An arginine on a helix stands out in this site on Peptidase M15 from Bacteroidota: a long, positively charged side chain among leucines, isoleucines and methionines. The starting nanobody reached it with its CDR3 loop, while CDR2 lay along the target's N-terminus. All structures and outcomes here are computer predictions, and none was checked by experiment.

Target sequence: MNMHLSTLQMLQQARTIAGIPFKINSGYRTKAHNAKVGGVKNSSHTRGYAIDIATTTATQPKIIAALRSAGFRRIGIYKSFVHADNDPSLPTPATWYY

Starting nanobody: QVQLVETGGGLVQAGGSLRLSCATSGFTGDPDFMGWYRQAPGKERELVASIILEDMTAYADSVKGRFTISRDNAKNTISLEMNSLKPDDTAVYYCNIQYYLEVPGENWGQGTQVTVSS

Computed backbone of the complex, before any changes:
């Protein structure tokens, strides 16, 4: 799976800003977990603009703030992870919740 | 502390190929990031190729299709296969390895010089 270098560099910056480890889900969430968003969210991942970061209730606000500071303009907020992408083919900015 | 030793540089004609190697020691476990950077005189060090987690890759547009990064876990080495080299590829090349996906710190090897003549 290929990632755009700019997306990787933004992710490195977000991790540095956050100052806590990111646990990266390799874009694989179970189909049961991600069924409702699989079409659109999977497209950002297959185009190499997206990453999913595991979060807890305690870490999620800090991780979201770091992702925004690093330049991610599309943020999906889920119970146990956050999706971030900078896919130029999708409506931007965007924040959504599940 | 992680030790990084880059080898394989040299002088090559445009259109030629080189294979760089990065020997790593002092690393235990699986890094989230492995990358090759380059720095030309008077320019900033730039990331050109990377492996993220186990099998995701990212390449600078200027090297896509010409450079291939790979890792040999058994030998603790990271390689950069460089084909179709251009004079603009002339630089000192550095590898870097991080346990976490973060901006690299100040721990760098000596690098290996690649010079591509016309």
């Amino acid at each position: 799976m290929n990632m755009h270098l700019s997306t990787l560099q933004m992710l490195q910056q977000a991790r540095t800003i956050a100052g806590i480890p990111f646990k990266i889900n390799s874009g694989y969430r179970t189909k049961a977990h991600n069924a409702k968003v699989g079409g659109v969210k999977n497209s950002s991942h297959t185009r190499g603009y997206a990453i999913d970061i595991a979060t807890t209730t305690a870490t999620q606000p800090k991780i979201i703030a770091a992702l925004r500071s690093a330049g991610f303009r599309r943020i999906g907020i889920y119970k146990s992870f956050v999706h971030a992408d900078n896919d130029p083919s999708l409506p931007t900015p965007a924040t959504w919740y599940y | 502390q992680v030790q990084l030793v880059e080898t394989g540089g040299g002088l090559v004609q445009a259109g030629g190929s080189l294979r760089l190697s990065c020997a790593t020691s002092g690393f235990t476990g699986d890094p989230d990031f492995m990358g090759w950077y380059r720095q030309a005189p008077g320019k900033e060090r730039e990331l050109v190729a990377s492996i993220i987690l186990e099998d995701m890759t990212a390449y600078a547009d200027s090297v896509k299709g010409r450079f291939t990064i790979s890792r040999d876990n058994a030998k603790n080495t990271i390689s950069l296969e460089m084909n179709s080299l251009k004079p603009d590829d002339t630089a000192v090349y550095y590898c870097n390895i991080q346990y976490y996906l973060e901006v690299p710190g100040e721990n760098w090897g000596q690098g290996t010089q690649v010079t591509v003549s016309s």

Residues are numbered sequentially along each chain, not by an antibody scheme, which makes the target's arginine R15. Each trial mutated the parent sequence, meaning the best design up to that point.

## Trial 1: Positions 52 and 57

Changing I to L at position 52 and T to I at position 57, both in CDR2, gave a better predicted binder. L52 kept the contact with target L8 and reached L11 too. I57 rested against target M1 and formed backbone hydrogen bonds with N2 and M3. More hydrophobic contact plausibly helped, but the whole pose shifted, so neither mutation can take sole credit. Both were carried forward.

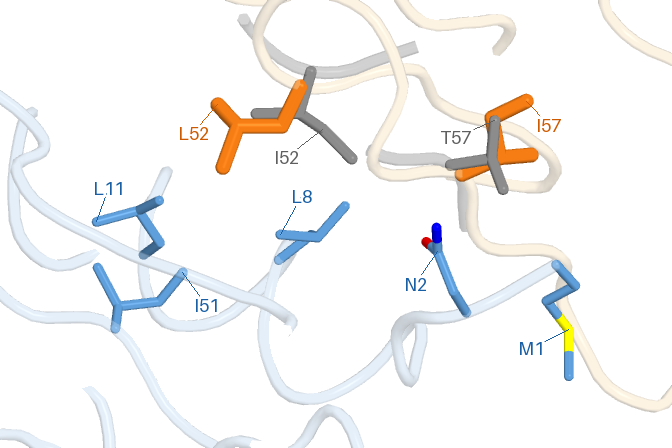
I to L at position 52 and T to I at position 57, with old side chains in gray, new ones in orange, and target residues including M1, N2, L8 and L11 in blue. The close-ups each come from a single predicted structure, whose polar contacts are dashed; some don't hold up in repeat predictions, and the text doesn't count them.

## Trial 2: Positions 33, 53 and 102

F to W at position 33, L to F at position 53 and E to D at position 102 made a much poorer predicted binder. In the parent sequence, F33 in CDR1 touched target Q12, L53 touched I24, and E102 made a backbone hydrogen bond to R15. The variant could not be placed reliably. The bigger side chains may have crowded the interface.

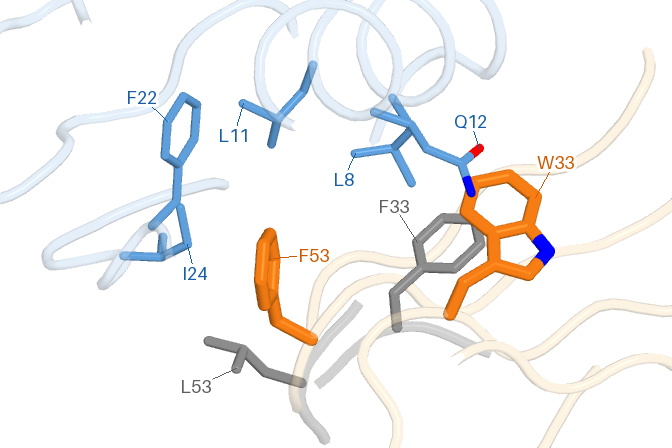
F to W at position 33 and L to F at position 53, near target L8, Q12 and I24.

## Trial 3: Positions 100, 102 and 104

The variant with Y to I at position 100, E to F at position 102 and P to K at position 104 was a far poorer predicted binder. Binder Y100 had nestled among target L11, Q12, R15, F22 and I24, while P104 lay against R15, G19 and I20. No dependable pose emerged. Losing the ring and placing a positive charge near R15 are both plausible causes.

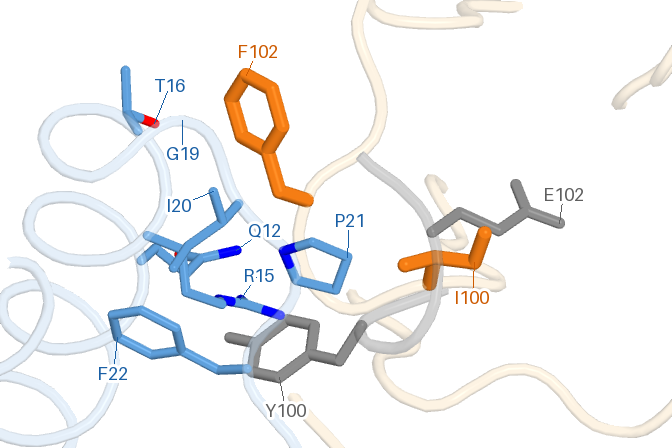
Y to I at position 100 and E to F at position 102, with target Q12, R15 and F22.

## Trial 4: Positions 53 and 104

L to G at position 53 with P to Y at position 104 produced a much poorer predicted binder. Its position on the target was uncertain. Glycine has no side chain to meet target I24, and replacing the proline beside R15 may have loosened CDR3.

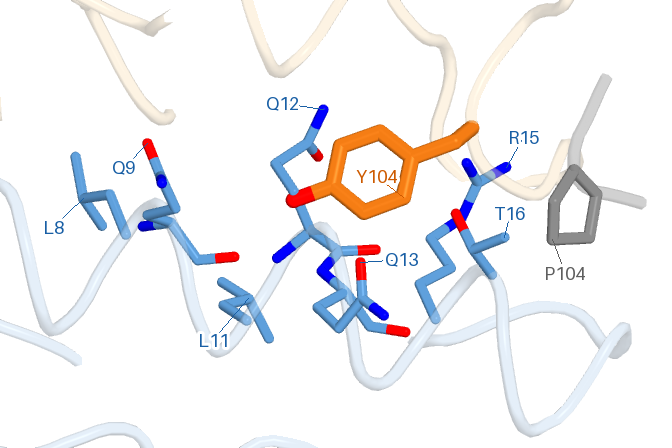
P to Y at position 104, with the variant laid onto the earlier pose near target Q12, R15 and T16.

## Trial 5: Positions 98 and 99

With Q to D at position 98 and Y to N at position 99, the nanobody became a better predicted binder. Q98 had hydrogen-bonded to target R15; D98 formed a salt bridge with it and a hydrogen bond to Q12. N99 preserved the tyrosine's backbone bond to R15, and binder Y100 gained one. Pairing opposite charges is the likeliest explanation, although the aspartate was not tried alone. Both CDR3 mutations joined the parent sequence.

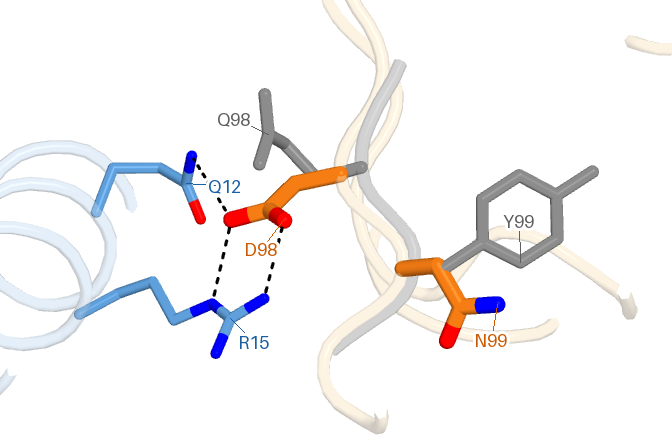
Q to D at position 98 and Y to N at position 99, beside target Q12 and R15.

## Trial 6: Positions 58, 102 and 104

Combining A to Y at position 58, E to Q at position 102 and P to E at position 104 gave a far poorer predicted binder. Little A58 had fitted against target M3, H4, L5 and L8. Tyrosine reached M1 but lost M3 and H4, suggesting too much bulk. Q102 retained the backbone bond to R15, while E104 only grazed that arginine despite its complementary charge.

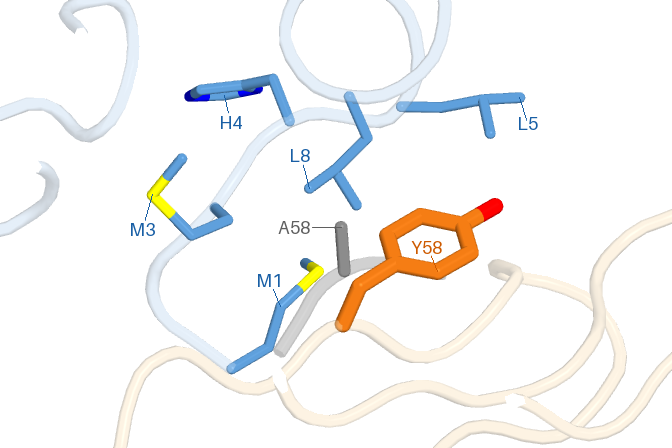
A to Y at position 58, among target M1, M3, H4, L5 and L8.

## Trial 7: Positions 56 and 57

A poorer predicted binder came from M to I at position 56 and I to L at position 57. The long, flexible M56 had touched target M3, G27 and Y28, whereas isoleucine reached only M3. L57 kept the backbone pairing with M3, but binder A58 lost M3 and H4. The shorter reach at 56 may have been the cost.

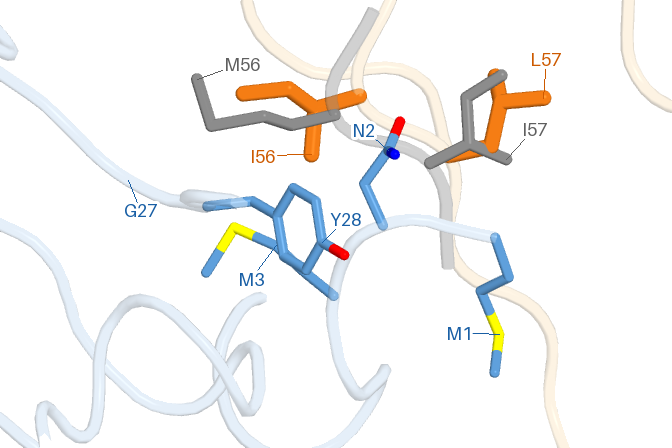
M to I at position 56 and I to L at position 57, with target M3, G27 and Y28.

## Trial 8: Positions 33, 57 and 98

F to L at position 33, I to L at position 57 and D to K at position 98 yielded a poorer predicted binder. L33 traded target Q12 for L8, and L57 added backbone bonds to N2. K98 touched Q12, but the salt bridge to R15 vanished, as did binder N99's bond to it. Like charges repel, so the lysine is a natural suspect.

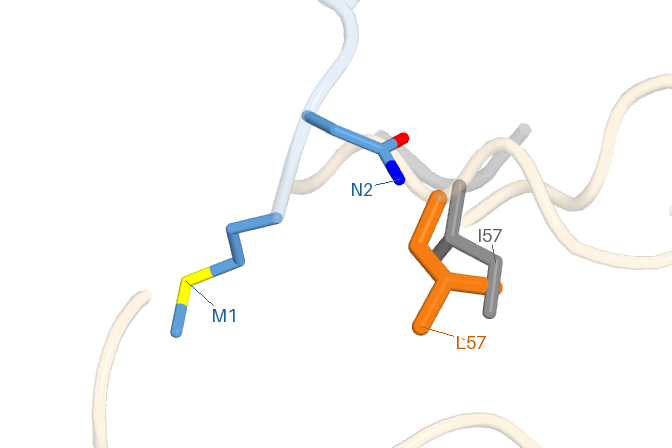
I to L at position 57, next to target M1 and N2.

## Trial 9: Positions 33 and 100

Pairing F to L at position 33 with Y to F at position 100 made a poorer predicted binder. L33 touched target L8 as well as Q12. F100 held most of the tyrosine's contacts but lost Q12, including the hydrogen bond, and binder D98 lay less snugly against R15. These modest changes did not show which mutation was responsible.

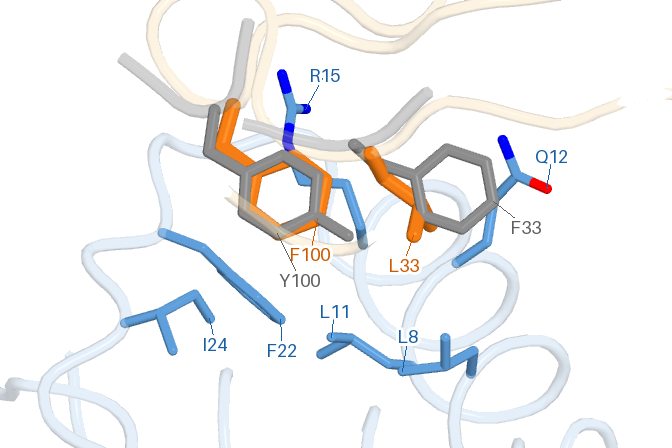
F to L at position 33 and Y to F at position 100, with target L8, Q12, R15 and F22.

## Trial 10: Positions 50 and 103

After S to K at position 50 and V to E at position 103, the design was a much poorer predicted binder. Both original residues had only brushed the target. K50 now met target L8 and hydrogen-bonded to Q12, while E103 found no lasting partner. Binder D32 gained a salt bridge to R15, but L52 lost L8 and L11. New polar bonds apparently could not replace that hydrophobic contact.

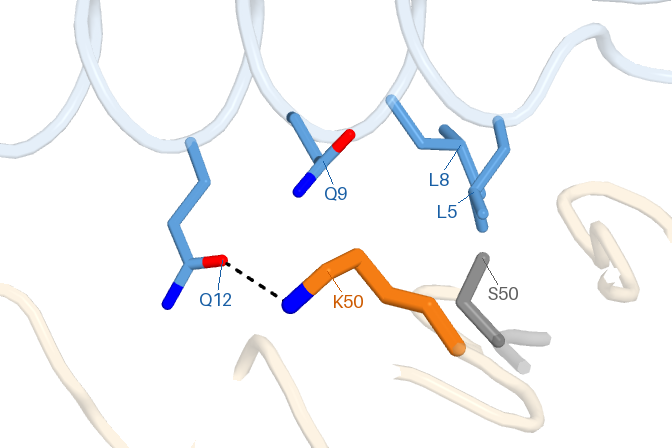
S to K at position 50, near target L5, L8, Q9 and Q12.

## Trial 11: Positions 57, 58 and 59

I to T at position 57, A to K at position 58 and Y to S at position 59 left a far poorer predicted binder. T57 touched target M3 and L8 but lacked the backbone pairing with M3. K58 hydrogen-bonded to H4 while giving up M3, L5 and L8, and S59, like the tyrosine, scarcely reached L5. Binder L53 and M56 also lost contacts, suggesting that CDR2 had been unseated.

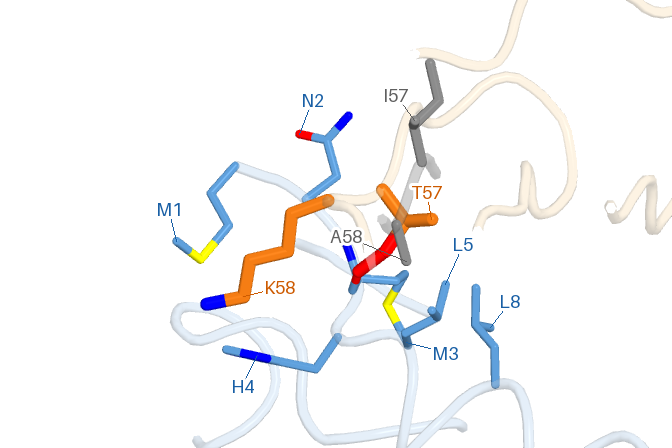
I to T at position 57 and A to K at position 58, along target M1 through L5 and L8.

## Trial 12: Positions 57, 59 and 100

I to F at position 57, Y to V at position 59 and Y to F at position 100 gave a better predicted binder. F57 added backbone bonds with target N2 to the pairing with M3, and V59 settled against M1. F100 again gave up Q12 but stayed among L11, R15, F22 and I24. Binder F33 gained L8, and D98 moved against Q12. The tyrosine's hydroxyl was evidently dispensable here, which casts some suspicion on L33 in trial 9. All three mutations entered the parent sequence.

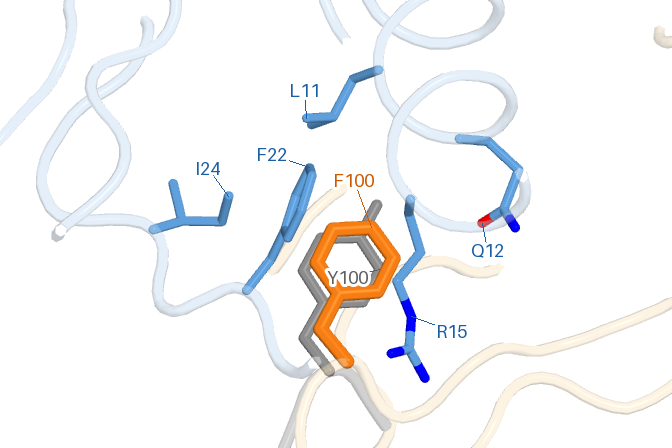
Y to F at position 100, among target L11, Q12, R15, F22 and I24.

## Trial 13: Positions 52 and 58

The design carrying L to Y at position 52 and A to V at position 58 was a much poorer predicted binder. No trustworthy placement was found. Both original side chains had sat against target L8, and enlarging them together probably overfilled the space along the helix.

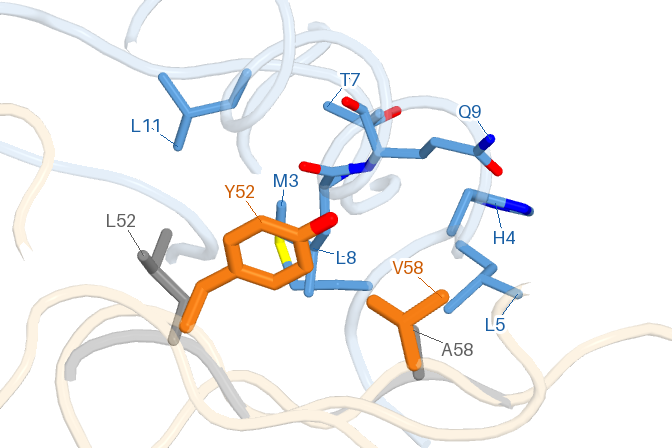
L to Y at position 52 and A to V at position 58, with the variant laid onto the earlier pose by target L5, L8 and L11.

## Trial 14: Positions 56, 58 and 102

M to V at position 56, A to I at position 58 and E to W at position 102 resulted in a far poorer predicted binder. The pose was again unresolved. Valine may have been too short to reach target G27 as M56 had, and isoleucine too large for A58's niche. The effect of tryptophan near R15 could not be separated from these.

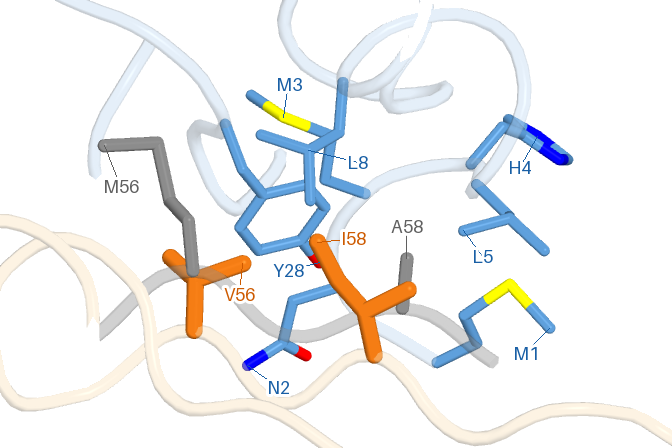
M to V at position 56 and A to I at position 58, with target M3, H4, L5 and L8.

## Trial 15: Positions 52 and 59

Trimming L to G at position 52 and V to A at position 59 made a much poorer predicted binder. G52 lost the leucine's hold on target L8 and L11, and A59 only skimmed M1 and L5. Binder F33, M56 and A58 shed contacts too. Together with trial 13, this suggests that position 52 needs a medium-sized hydrophobic side chain.

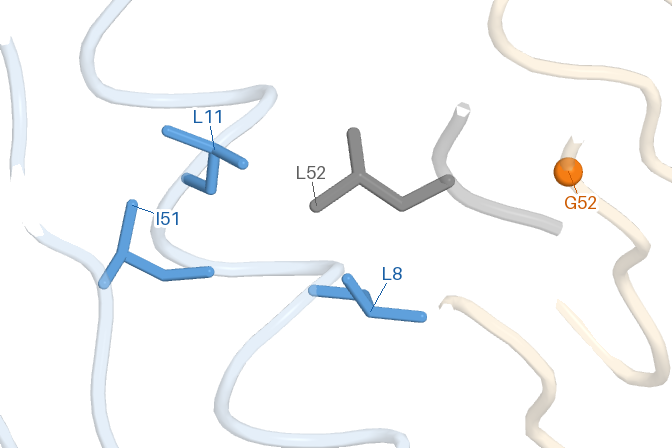
L to G at position 52, opposite target L8 and L11.

## Trial 16: Positions 100 and 101

A far poorer predicted binder followed from F to L at position 100 and L to F at position 101. L100 touched only target R15, losing L11, F22, I24 and the backbone bonds. F101 stayed peripheral, like the leucine before it. Hydrophobicity alone seemed insufficient at 100, where a flat ring may have helped seat the loop.

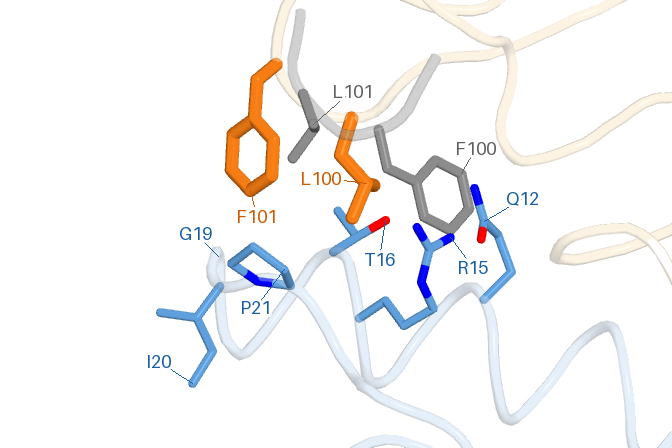
F to L at position 100 and L to F at position 101, with the old binder laid onto the new pose near target R15 and P21.

## Trial 17: Positions 50 and 100

S to L at position 50 and F to W at position 100 also gave a much poorer predicted binder. L50 made fuller contact with target L5 and L8, but binder L52 lost L11. W100 kept only R15 and lost the backbone bonds, so its double ring may have been too large for the phenylalanine's place.

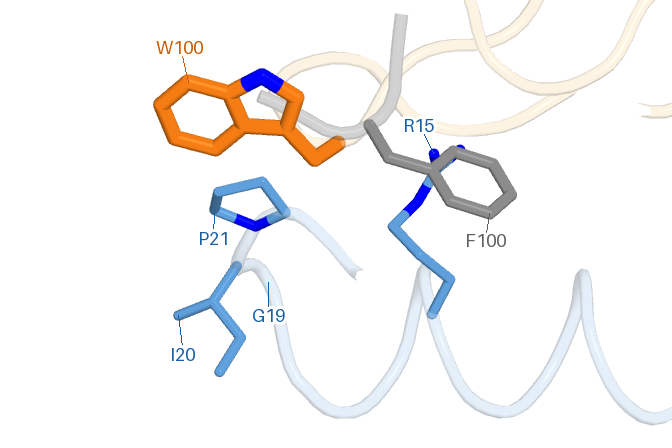
F to W at position 100, with the old binder laid onto the new pose near target R15, G19, I20 and P21.

## What this target wants

The best design came from trial 12 and included the mutations kept from trials 1 and 5. It was a far better predicted binder than the starting nanobody, with a confidently modelled interface.

Final nanobody: QVQLVETGGGLVQAGGSLRLSCATSGFTGDPDFMGWYRQAPGKERELVASILLEDMFAVADSVKGRFTISRDNAKNTISLEMNSLKPDDTAVYYCNIDNFLEVPGENWGQGTQVTVSS

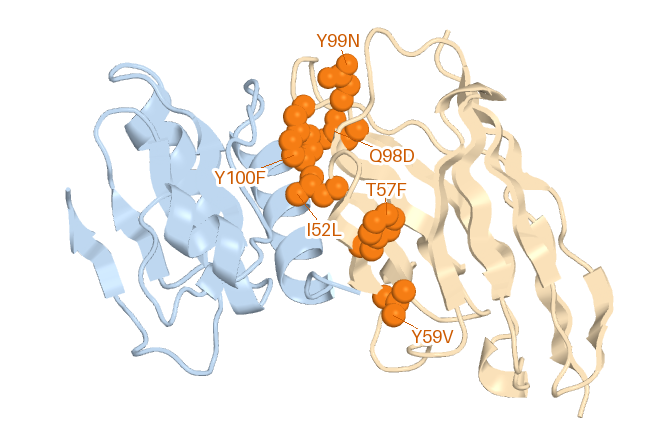
The final complex, with the target in pale blue, the binder in pale orange, and side chains that differ from the start as orange spheres.

Because mutations always came in groups, the preferences at single positions are inferences. In CDR3, the predictions favor a negative charge at binder position 98 to pair with target R15, which also bonds to the backbone at 99, 100 and 102. Position 100 suits a single aromatic ring, phenylalanine or tyrosine, against target L11, R15, F22 and I24.

In CDR2, they favor leucine at 52 against target L8 and L11, a long methionine at 56, and a small alanine at 58. Position 57 did best as a hydrophobic residue with its backbone paired to target N2 and M3, alongside V59 touching M1. Binder F33, L53 and P104 appear worth keeping.

The predictions argue against lysine at 98, extra bulk at 50 or 58, glycine or a large ring at 52, and aliphatic residues or tryptophan at 100. They favor a close hydrophobic fit along the target's N-terminus and the adjoining helix, with a well-placed negative charge facing its arginine.